The target is a bacterial HPt domain-containing protein: MDFQALADNLGFDLEEFKELVELFVDTGTADLNSVFSAIEEKDADKATKAVHSLKGASGNLGFMEVHQIAKKMEIDARNNRLEEISEPAKLIREKLKAISDQLNG

The starting nanobody, numbered sequentially along its chain, was: QVQLAETGGGLVQPGGARTLSCAASESTSGIYRMGWYRQAPGKPRELVAEIFRSGRTNYGDSLKGRFTISRDNAANTVNLQMNNLAPEDTALYYCNARTLDPAGFGEYWGQGTQVTVSS

This is the structural model for those sequences.
């Protein structure tokens, strides 16, 4: 992931963009925890809200792989297909870890 | 919507000290940057100090060494310790917050708190 290119597109210097990435990783992790909890509770509304938040934040920062996965998950959650969002949620968790590792590296 | 409430302004003697506090509303998850700006009559608003989510800080050039910004995450507040105040520090001090939430980027300002250093 090219943080400099993303920062340039949004009009942030790299240091400020990294602050936004740190926020995104933290809130995205919380959103994923809500998704997994919603699956266990069979609560489609909770899942939809958590995925919607993740979709918006990822899109705003230009993390388009995460954004596209979350977009499909939101559709599935709205249609109460909670079994369909478990594996995509795990994939996003791996992508957030990679983003976090790059932030610290 | 983030609402910011400043406290700690008032009249102070030259050489004195004062702490300003800014409390953000309950919506804290999207804030990545908070800071203090000031505006003296007839002058442009200028950065005093800012603190990022990571704890990194920046200060305005003319304020080096006299002012310290800190963040109390438990109380969701940002404090500005001002030391060795001079009449030139007389200004309206504004709290500022910048956010990112699912709807996009935001910027919020407090109403300001007056600091007046007697001449």
């Amino acid at each position: 992931m090219d943080f400099q290119a993303l920062a340039d597109n949004l009009g942030f210097d790299l240091e400020e963009f990294k602050e936004l990435v740190e926020l995104f990783v933290d809130t995205g992790t919380a959103d994923l925890n809500s998704v997994f909890s919603a699956i266990e509770e069979k609560d489609a509304d909770k899942a939809t809200k958590a995925v919607h938040s993740l979709k918006g934040a990822s899109g705003n920062l230009g993390f388009m792989e995460v954004h596209q996965i979350a977009k499909k998950m939101e559709i599935d959650a709205r249609n109460n297909r909670l079994e369909e969002i478990s594996e995509p949620a795990k994939l996003i968790r791996e992508k957030l870890k990679a983003i976090s590792d790059q932030l610290n590296g | 919507q983030v609402q910011l409430a400043e406290t700690g302004g008032g009249l102070v003697q030259p050489g004195g000290a004062r702490t300003l506090s800014c409390a953000a509303s309950e919506s804290t998850s999207g804030i990545y940057r908070m800071g203090w700006y000031r505006q003296a009559p007839g002058k442009p608003r200028e950065l005093v100090a800012e603190i990022f989510r990571s704890g990194r800080t920046n200060y305005g050039d003319s304020l080096k060494g006299r002012f310290t910004i800190s963040r109390d995450n438990a109380a969701n507040t940002v404090n500005l310790q001002m030391n060795n105040l001079a009449p030139e520090d007389t200004a309206l001090y504004y709290c500022n917050a910048r956010t990112l939430d699912p709807a996009g980027f935001g910027e919020y300002w407090g109403q300001g708190t007056q600091v007046t250093v007697s001449s």

All structures and binding effects described here came from computation, and none was measured.

## Candidate 1: R56A

R56A ranked about the same as the parent, the best design so far. In CDR2, R56 had formed a salt bridge with target E19, which alanine only grazed. Meanwhile the bridge to target E16 passed from binder R33 to R98. The R56 bridge appeared dispensable, but removing it gained nothing, and arginine stayed.

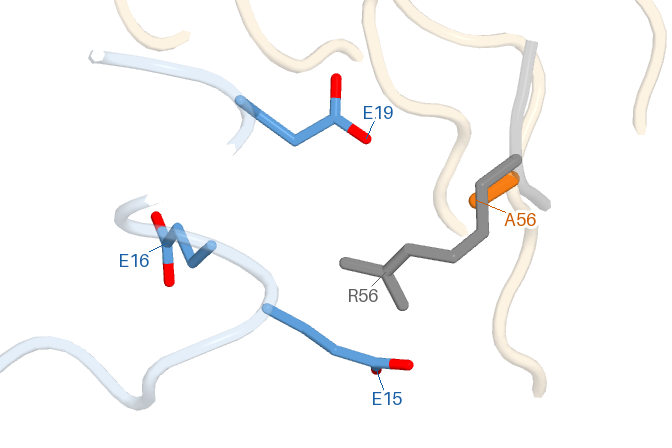
R56A near target E15, E16 and E19, with the old side chain gray, the new one orange and target residues blue. Only one of the repeated predictions is pictured each time, with dashes for its possible hydrogen bonds; some don't hold up in repeat predictions, and the text doesn't count them.

## Candidate 2: G104Q

With G104Q, the design ranked far worse. This CDR3 glycine had only brushed target N60, yet the glutamine variant could not be placed reliably on the target. So faint a contact does not explain the loss; the loop may have needed glycine's small size or backbone freedom.

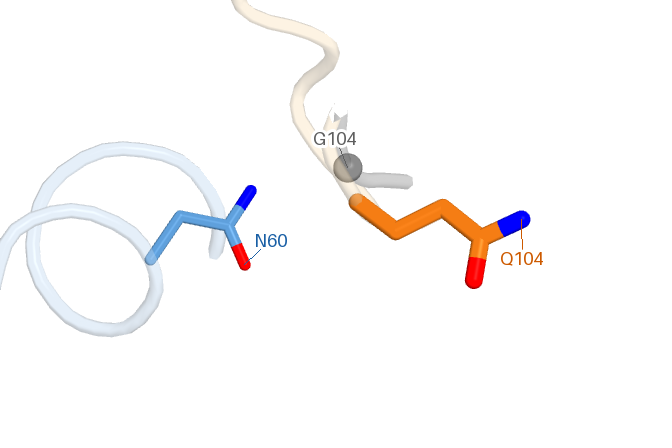
G104Q beside target N60.

## Candidate 3: F105D

F105D also ranked far worse than the parent. The CDR3 phenylalanine had rested against target F12 and L20, and with aspartate no dependable binding mode emerged. A carboxylate is costly to bury and cannot replace a ring's nonpolar surface, which probably made it a poor match for this hydrophobic patch.

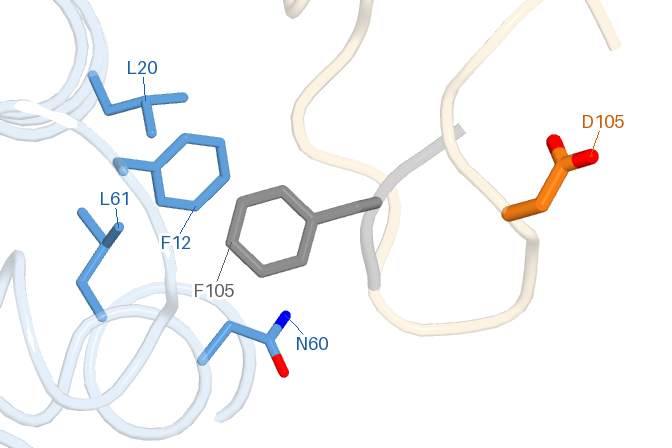
F105D laid onto the parent's pose, with target F12, L20, N60 and L61.

## Candidate 4: S29D and S54Y

Together, S29D and S54Y ranked far worse and left the complex uncertain. S29 in CDR1 had lain at the fringe of target L23 and T27, whereas S54 in CDR2 had hydrogen-bonded to target E19 through both backbone and side chain. Position 54 had more to lose, but this pair alone could not assign the blame.

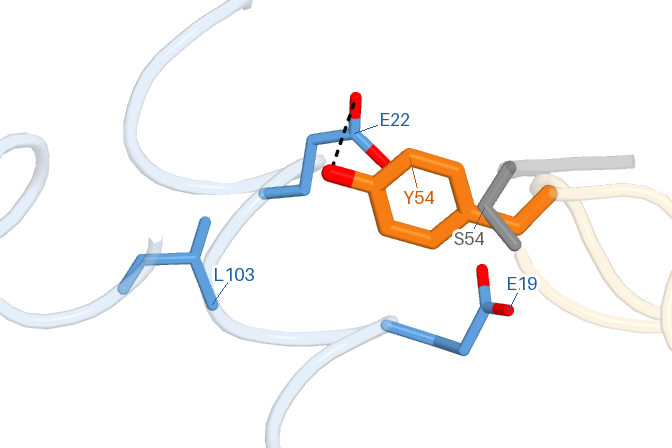
S54Y with target E19, E22 and L103.

## Candidate 5: N58Y

N58Y left the ranking essentially unchanged. Neither asparagine nor tyrosine at this CDR2 position made a lasting contact with the target. Binder R56 picked up a salt bridge to target E15, without evident benefit, and the parent was retained.

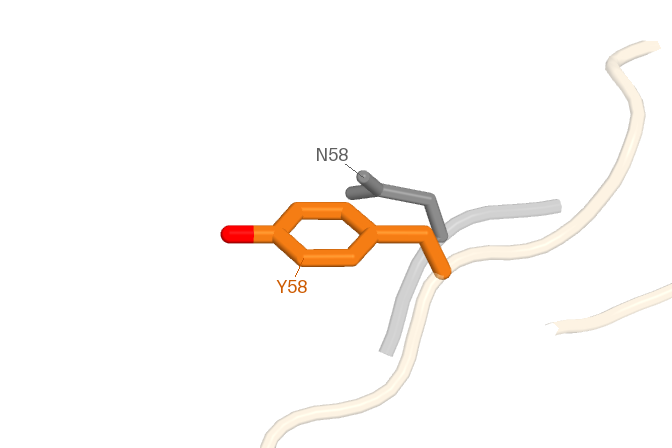
N58Y, with no target residue close enough to be drawn.

## Candidate 6: S54A

The S54A candidate ranked worse. Alanine removed only the hydroxyl of a serine that had bonded to target E19, yet the binder's placement became doubtful. Since alanine adds no bulk, the likely cause was the loss of that side-chain hydrogen bond.

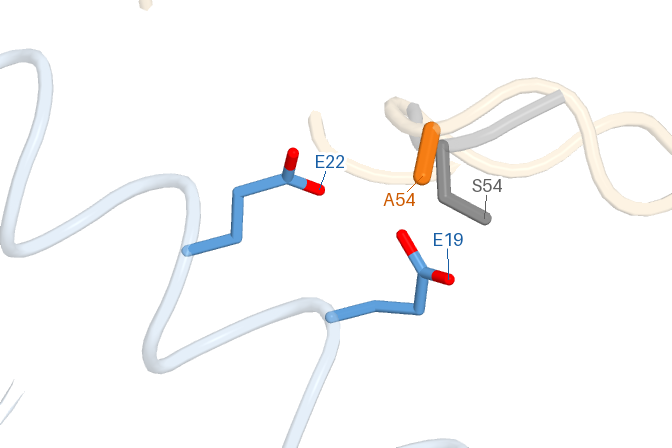
S54A next to target E19 and E22.

## Candidate 7: S29G and F52L

Combining S29G with F52L made no real difference to the ranking. Glycine stayed marginally in touch with target L23 and T27, and leucine lay against target E16 and E19 as the CDR2 phenylalanine had. Binder R53 stopped packing against target D26. An aromatic ring seemed unnecessary at position 52, at least in this pairing, and neither mutation was kept.

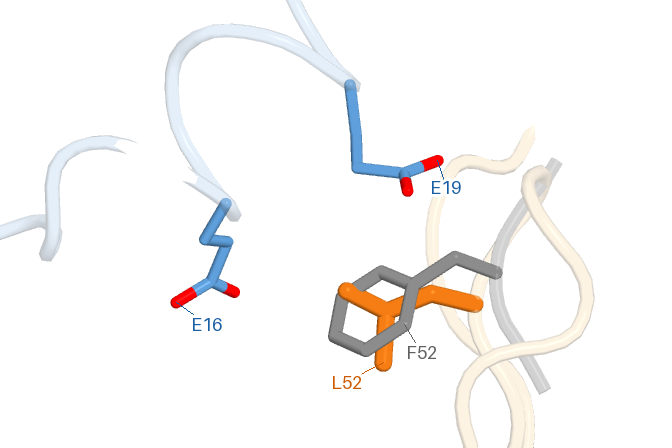
F52L against target E16 and E19.

## Candidate 8: S54K

S54K ranked worse than the parent. A lysine beside target E19 might have offered a salt bridge, but exchanging the hydrogen-bonding serine for it gave no trustworthy complex. As with alanine, this suggested that the site needed a short, well-placed hydroxyl, for which complementary charge was no substitute.

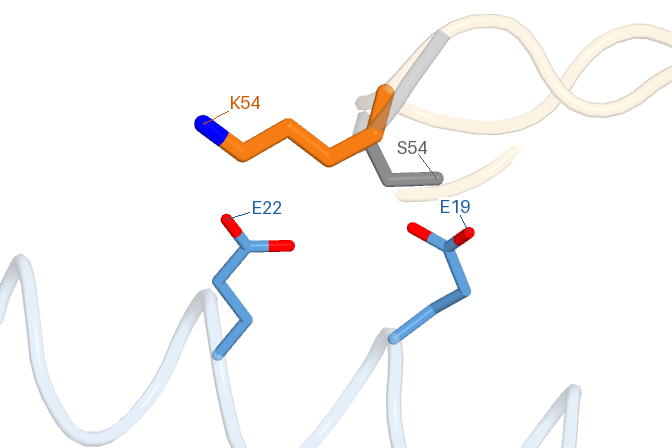
S54K near target E19 and E22.

## Candidate 9: G104S

A worse ranking followed G104S. Even this small side chain, replacing the glycine at the edge of target N60, left the docking unresolved. The penalty was milder than with glutamine, consistent with a tight space or a loop conformation that suited glycine.

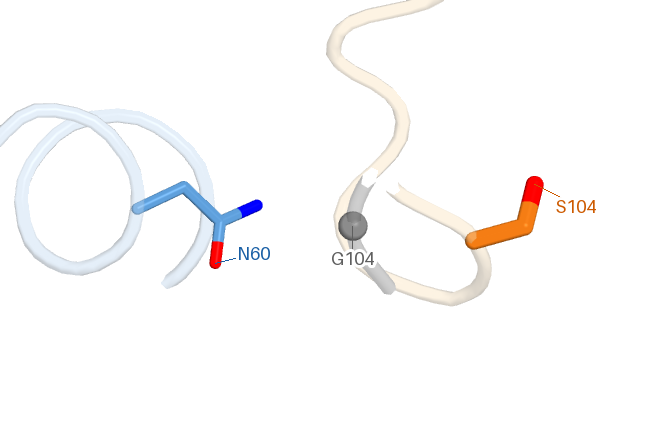
G104S beside target N60.

## Candidate 10: Y32N and A103I

The pair Y32N and A103I ranked far worse, and no convincing complex was predicted. Y32 in CDR1 had packed against target E16 and L20, while A103 in CDR3 had scarcely met target N60. Losing the ring or crowding the loop with isoleucine could each have done harm.

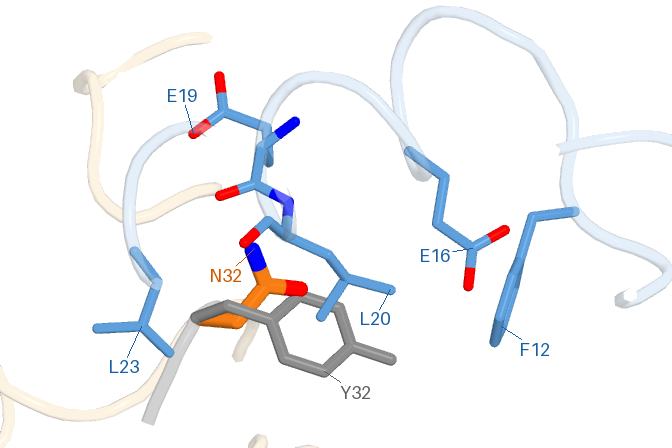
Y32N with target F12, E16, E19, L20 and L23.

## Candidate 11: S29D

On its own, S29D ranked better and became the new parent. Serine had skimmed target L23 and T27, and aspartate skimmed only L23, so direct contacts did not explain the gain. Binder R98 acquired a salt bridge to target E16, perhaps through a small adjustment of the loops. The result also pointed to S54Y as the damaging mutation in candidate 4.

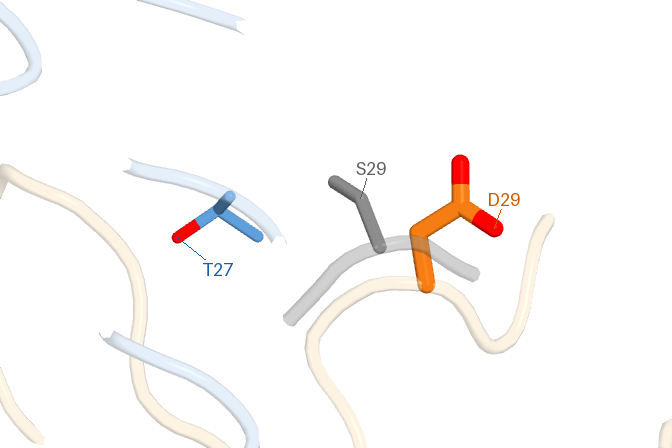
S29D near target T27.

## Candidate 12: Y32T

Against this new parent, Y32T ranked far worse. The tyrosine had hydrogen-bonded to target E16 and packed against both E16 and L20; with threonine, the binder found no reliable orientation. Threonine retains a hydroxyl but lacks the ring's reach and surface, a shortcoming shared by the asparagine tried earlier.

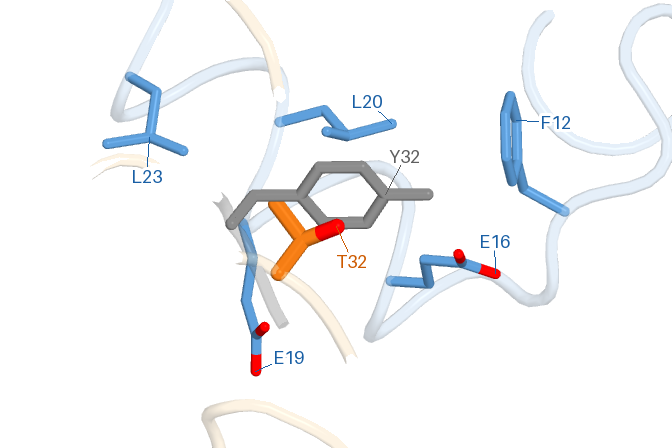
Y32T with target F12, E16, E19, L20 and L23.

## Candidate 13: R56K and G104T

R56K with G104T ranked far worse and gave an ill-defined complex. R56 had leaned on target E15 and bridged to E19, and G104 had lightly touched target N60. Lysine preserved the charge, and even alanine had been tolerated at 56, so suspicion fell on replacing the glycine, although this candidate did not separate the two.

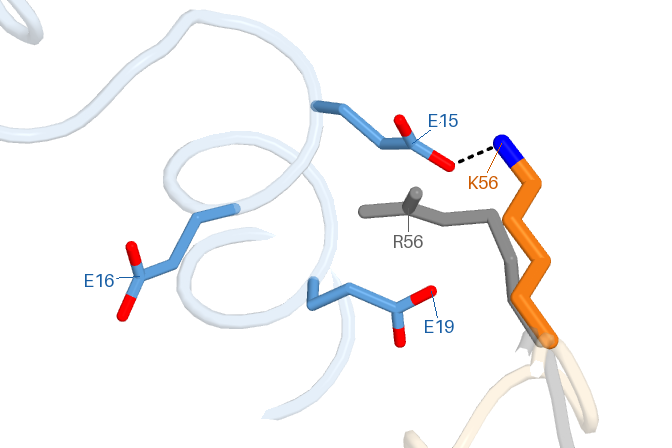
R56K near target E15, E16 and E19.

## Candidate 14: F52H

Introducing F52H made the design rank worse. The binder's new histidine hydrogen-bonded to target E16 in place of phenylalanine's packing against E16 and E19. At the same time, E16 lost its hydrogen bond from binder Y32 and its salt bridge with R98. Given that leucine had been tolerated, position 52 seemed better suited to nonpolar packing than to competing for the carboxylate.

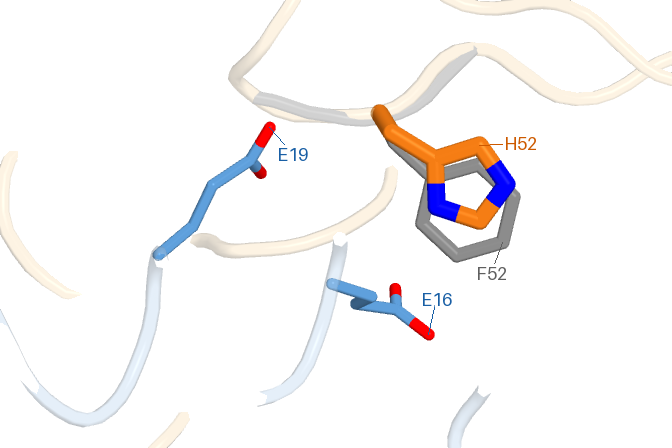
F52H with target E16 and E19, the old binder laid onto the new pose.

## Candidate 15: R53Y and P102Y

The double mutation R53Y and P102Y ranked better, and both were carried forward. In CDR2, R53 had packed against target L23 and formed a salt bridge with D26. Tyrosine hydrogen-bonded to D26 instead, packed along E22, L23 and D26, and added a backbone hydrogen bond to E19.

In CDR3, P102 had contacted target S53 and made a backbone hydrogen bond to N60. Y102 covered target H52 as well as S53, though the backbone bond was not seen in this model. Binder R56 also lost its packing against target E15. Broader aromatic contact plausibly outweighed these losses, but neither tyrosine could be credited alone.

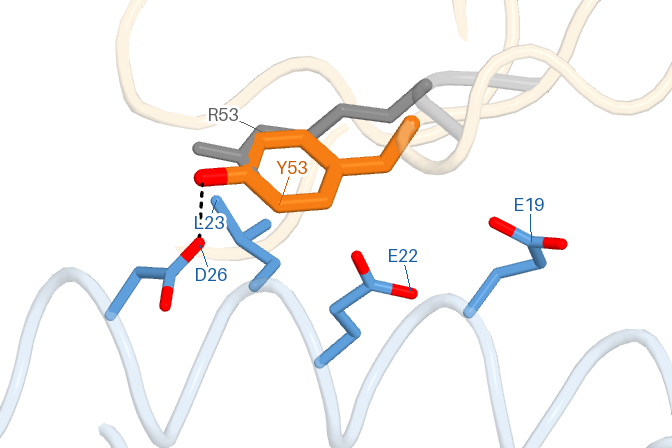
R53Y along target E19, E22, L23 and D26.

## Candidate 16: R98L

R98L ranked worse than the updated parent. The CDR3 arginine had bridged to target E16, whereas leucine made no consistent target contact. Binder Y32 lost its packing on E16 and, along with S54, gained contact with target E19, while F52 lost its packing there and Y53 its backbone bond. The bridge may therefore have helped to hold the neighboring loops in register.

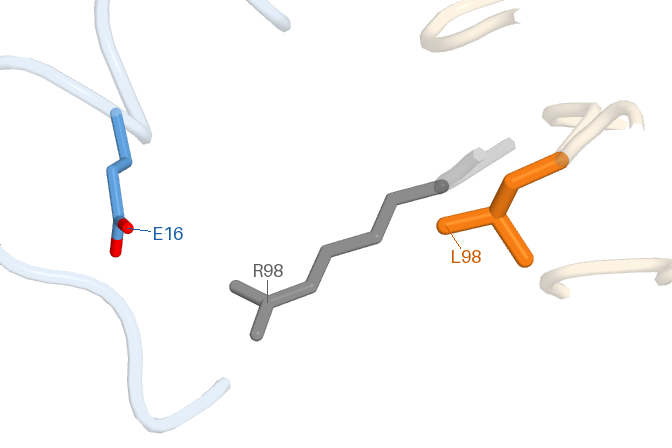
R98L near target E16.

## Candidate 17: L100F

With L100F the design ranked better, and it became the parent. The CDR3 leucine had packed against target L20, N60 and L61. Phenylalanine kept those contacts and reached L23 and A57 too, apparently filling this largely hydrophobic space between helices more completely.

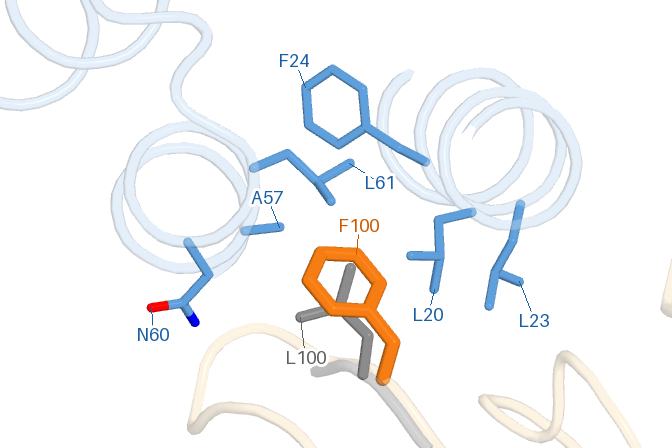
L100F among target L20, L23, F24, A57, N60 and L61.

## Candidate 18: Y53W and Y102L

Y53W paired with Y102L ranked far worse. Tryptophan still lay along target E22, L23 and D26, but lost the hydrogen bond to D26 and the backbone bond to E19. Leucine preserved what Y102 had in the parent: packing against target H52, S53 and G56, and a backbone bond to N60. Binder F100 lost contact with target L23. The missing hydrogen bonds made Y53W the likelier cause, though leucine's smaller surface could also have mattered.

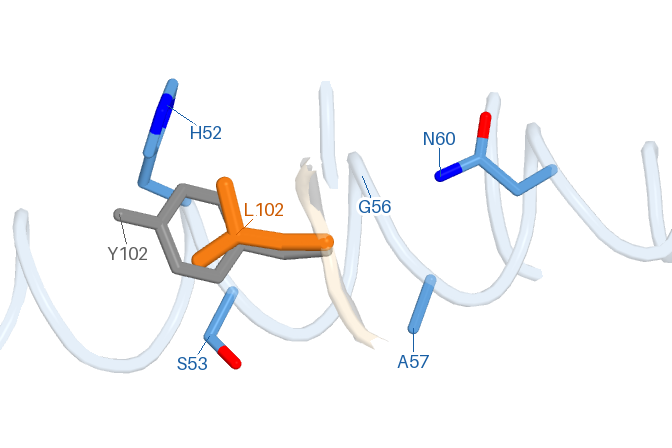
Y102L with target H52, S53, G56, A57 and N60.

## The final design

Candidate 17 was the best overall, carrying S29D, R53Y, L100F and P102Y. It ranked far better than the starting nanobody, and its interface was predicted with confidence.

Its sequence was: QVQLAETGGGLVQPGGARTLSCAASESTDGIYRMGWYRQAPGKPRELVAEIFYSGRTNYGDSLKGRFTISRDNAANTVNLQMNNLAPEDTALYYCNARTFDYAGFGEYWGQGTQVTVSS

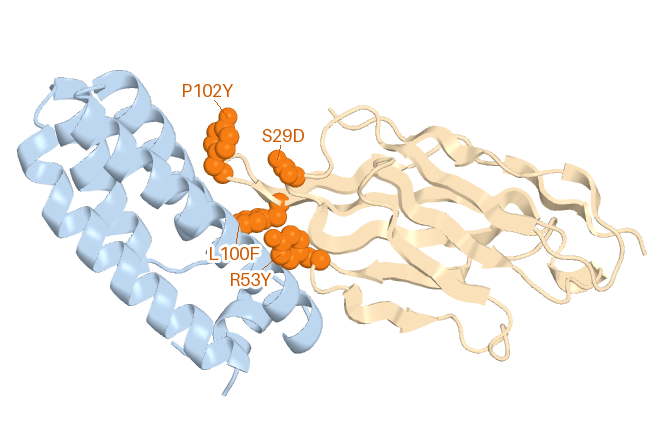
The final complex, with the target pale blue, the binder pale orange and side chains that differ from the start as orange spheres.

## What the target wants from a binder

The predictions favored aromatic side chains on the target's hydrophobic surface: F100 among L20, L23, A57 and L61, F105 against F12 and L20, and Y32 spanning L20 and E16. Tyrosines at binder positions 53 and 102, favored as a pair, extended the interface toward target D26 on one side and H52, S53 and G56 on the other. The backbone of binder D101 and Y102 hydrogen-bonded to target N60.

The target's acidic residues appeared to need well-placed partners. E16 was met by binder Y32, R33 and R98, and E19 by the S54 hydroxyl and the backbone of Y53 and S54, with the R56 salt bridge seemingly optional. Binder position 52 suited a nonpolar residue, and aspartate was preferred at 29 for reasons its contacts left unclear.

The predictions argued against replacing binder G104 or S54, shrinking Y32, putting aspartate at 105 or histidine at 52, removing the charge of R98, and exchanging the tyrosines at 53 and 102 together for tryptophan and leucine.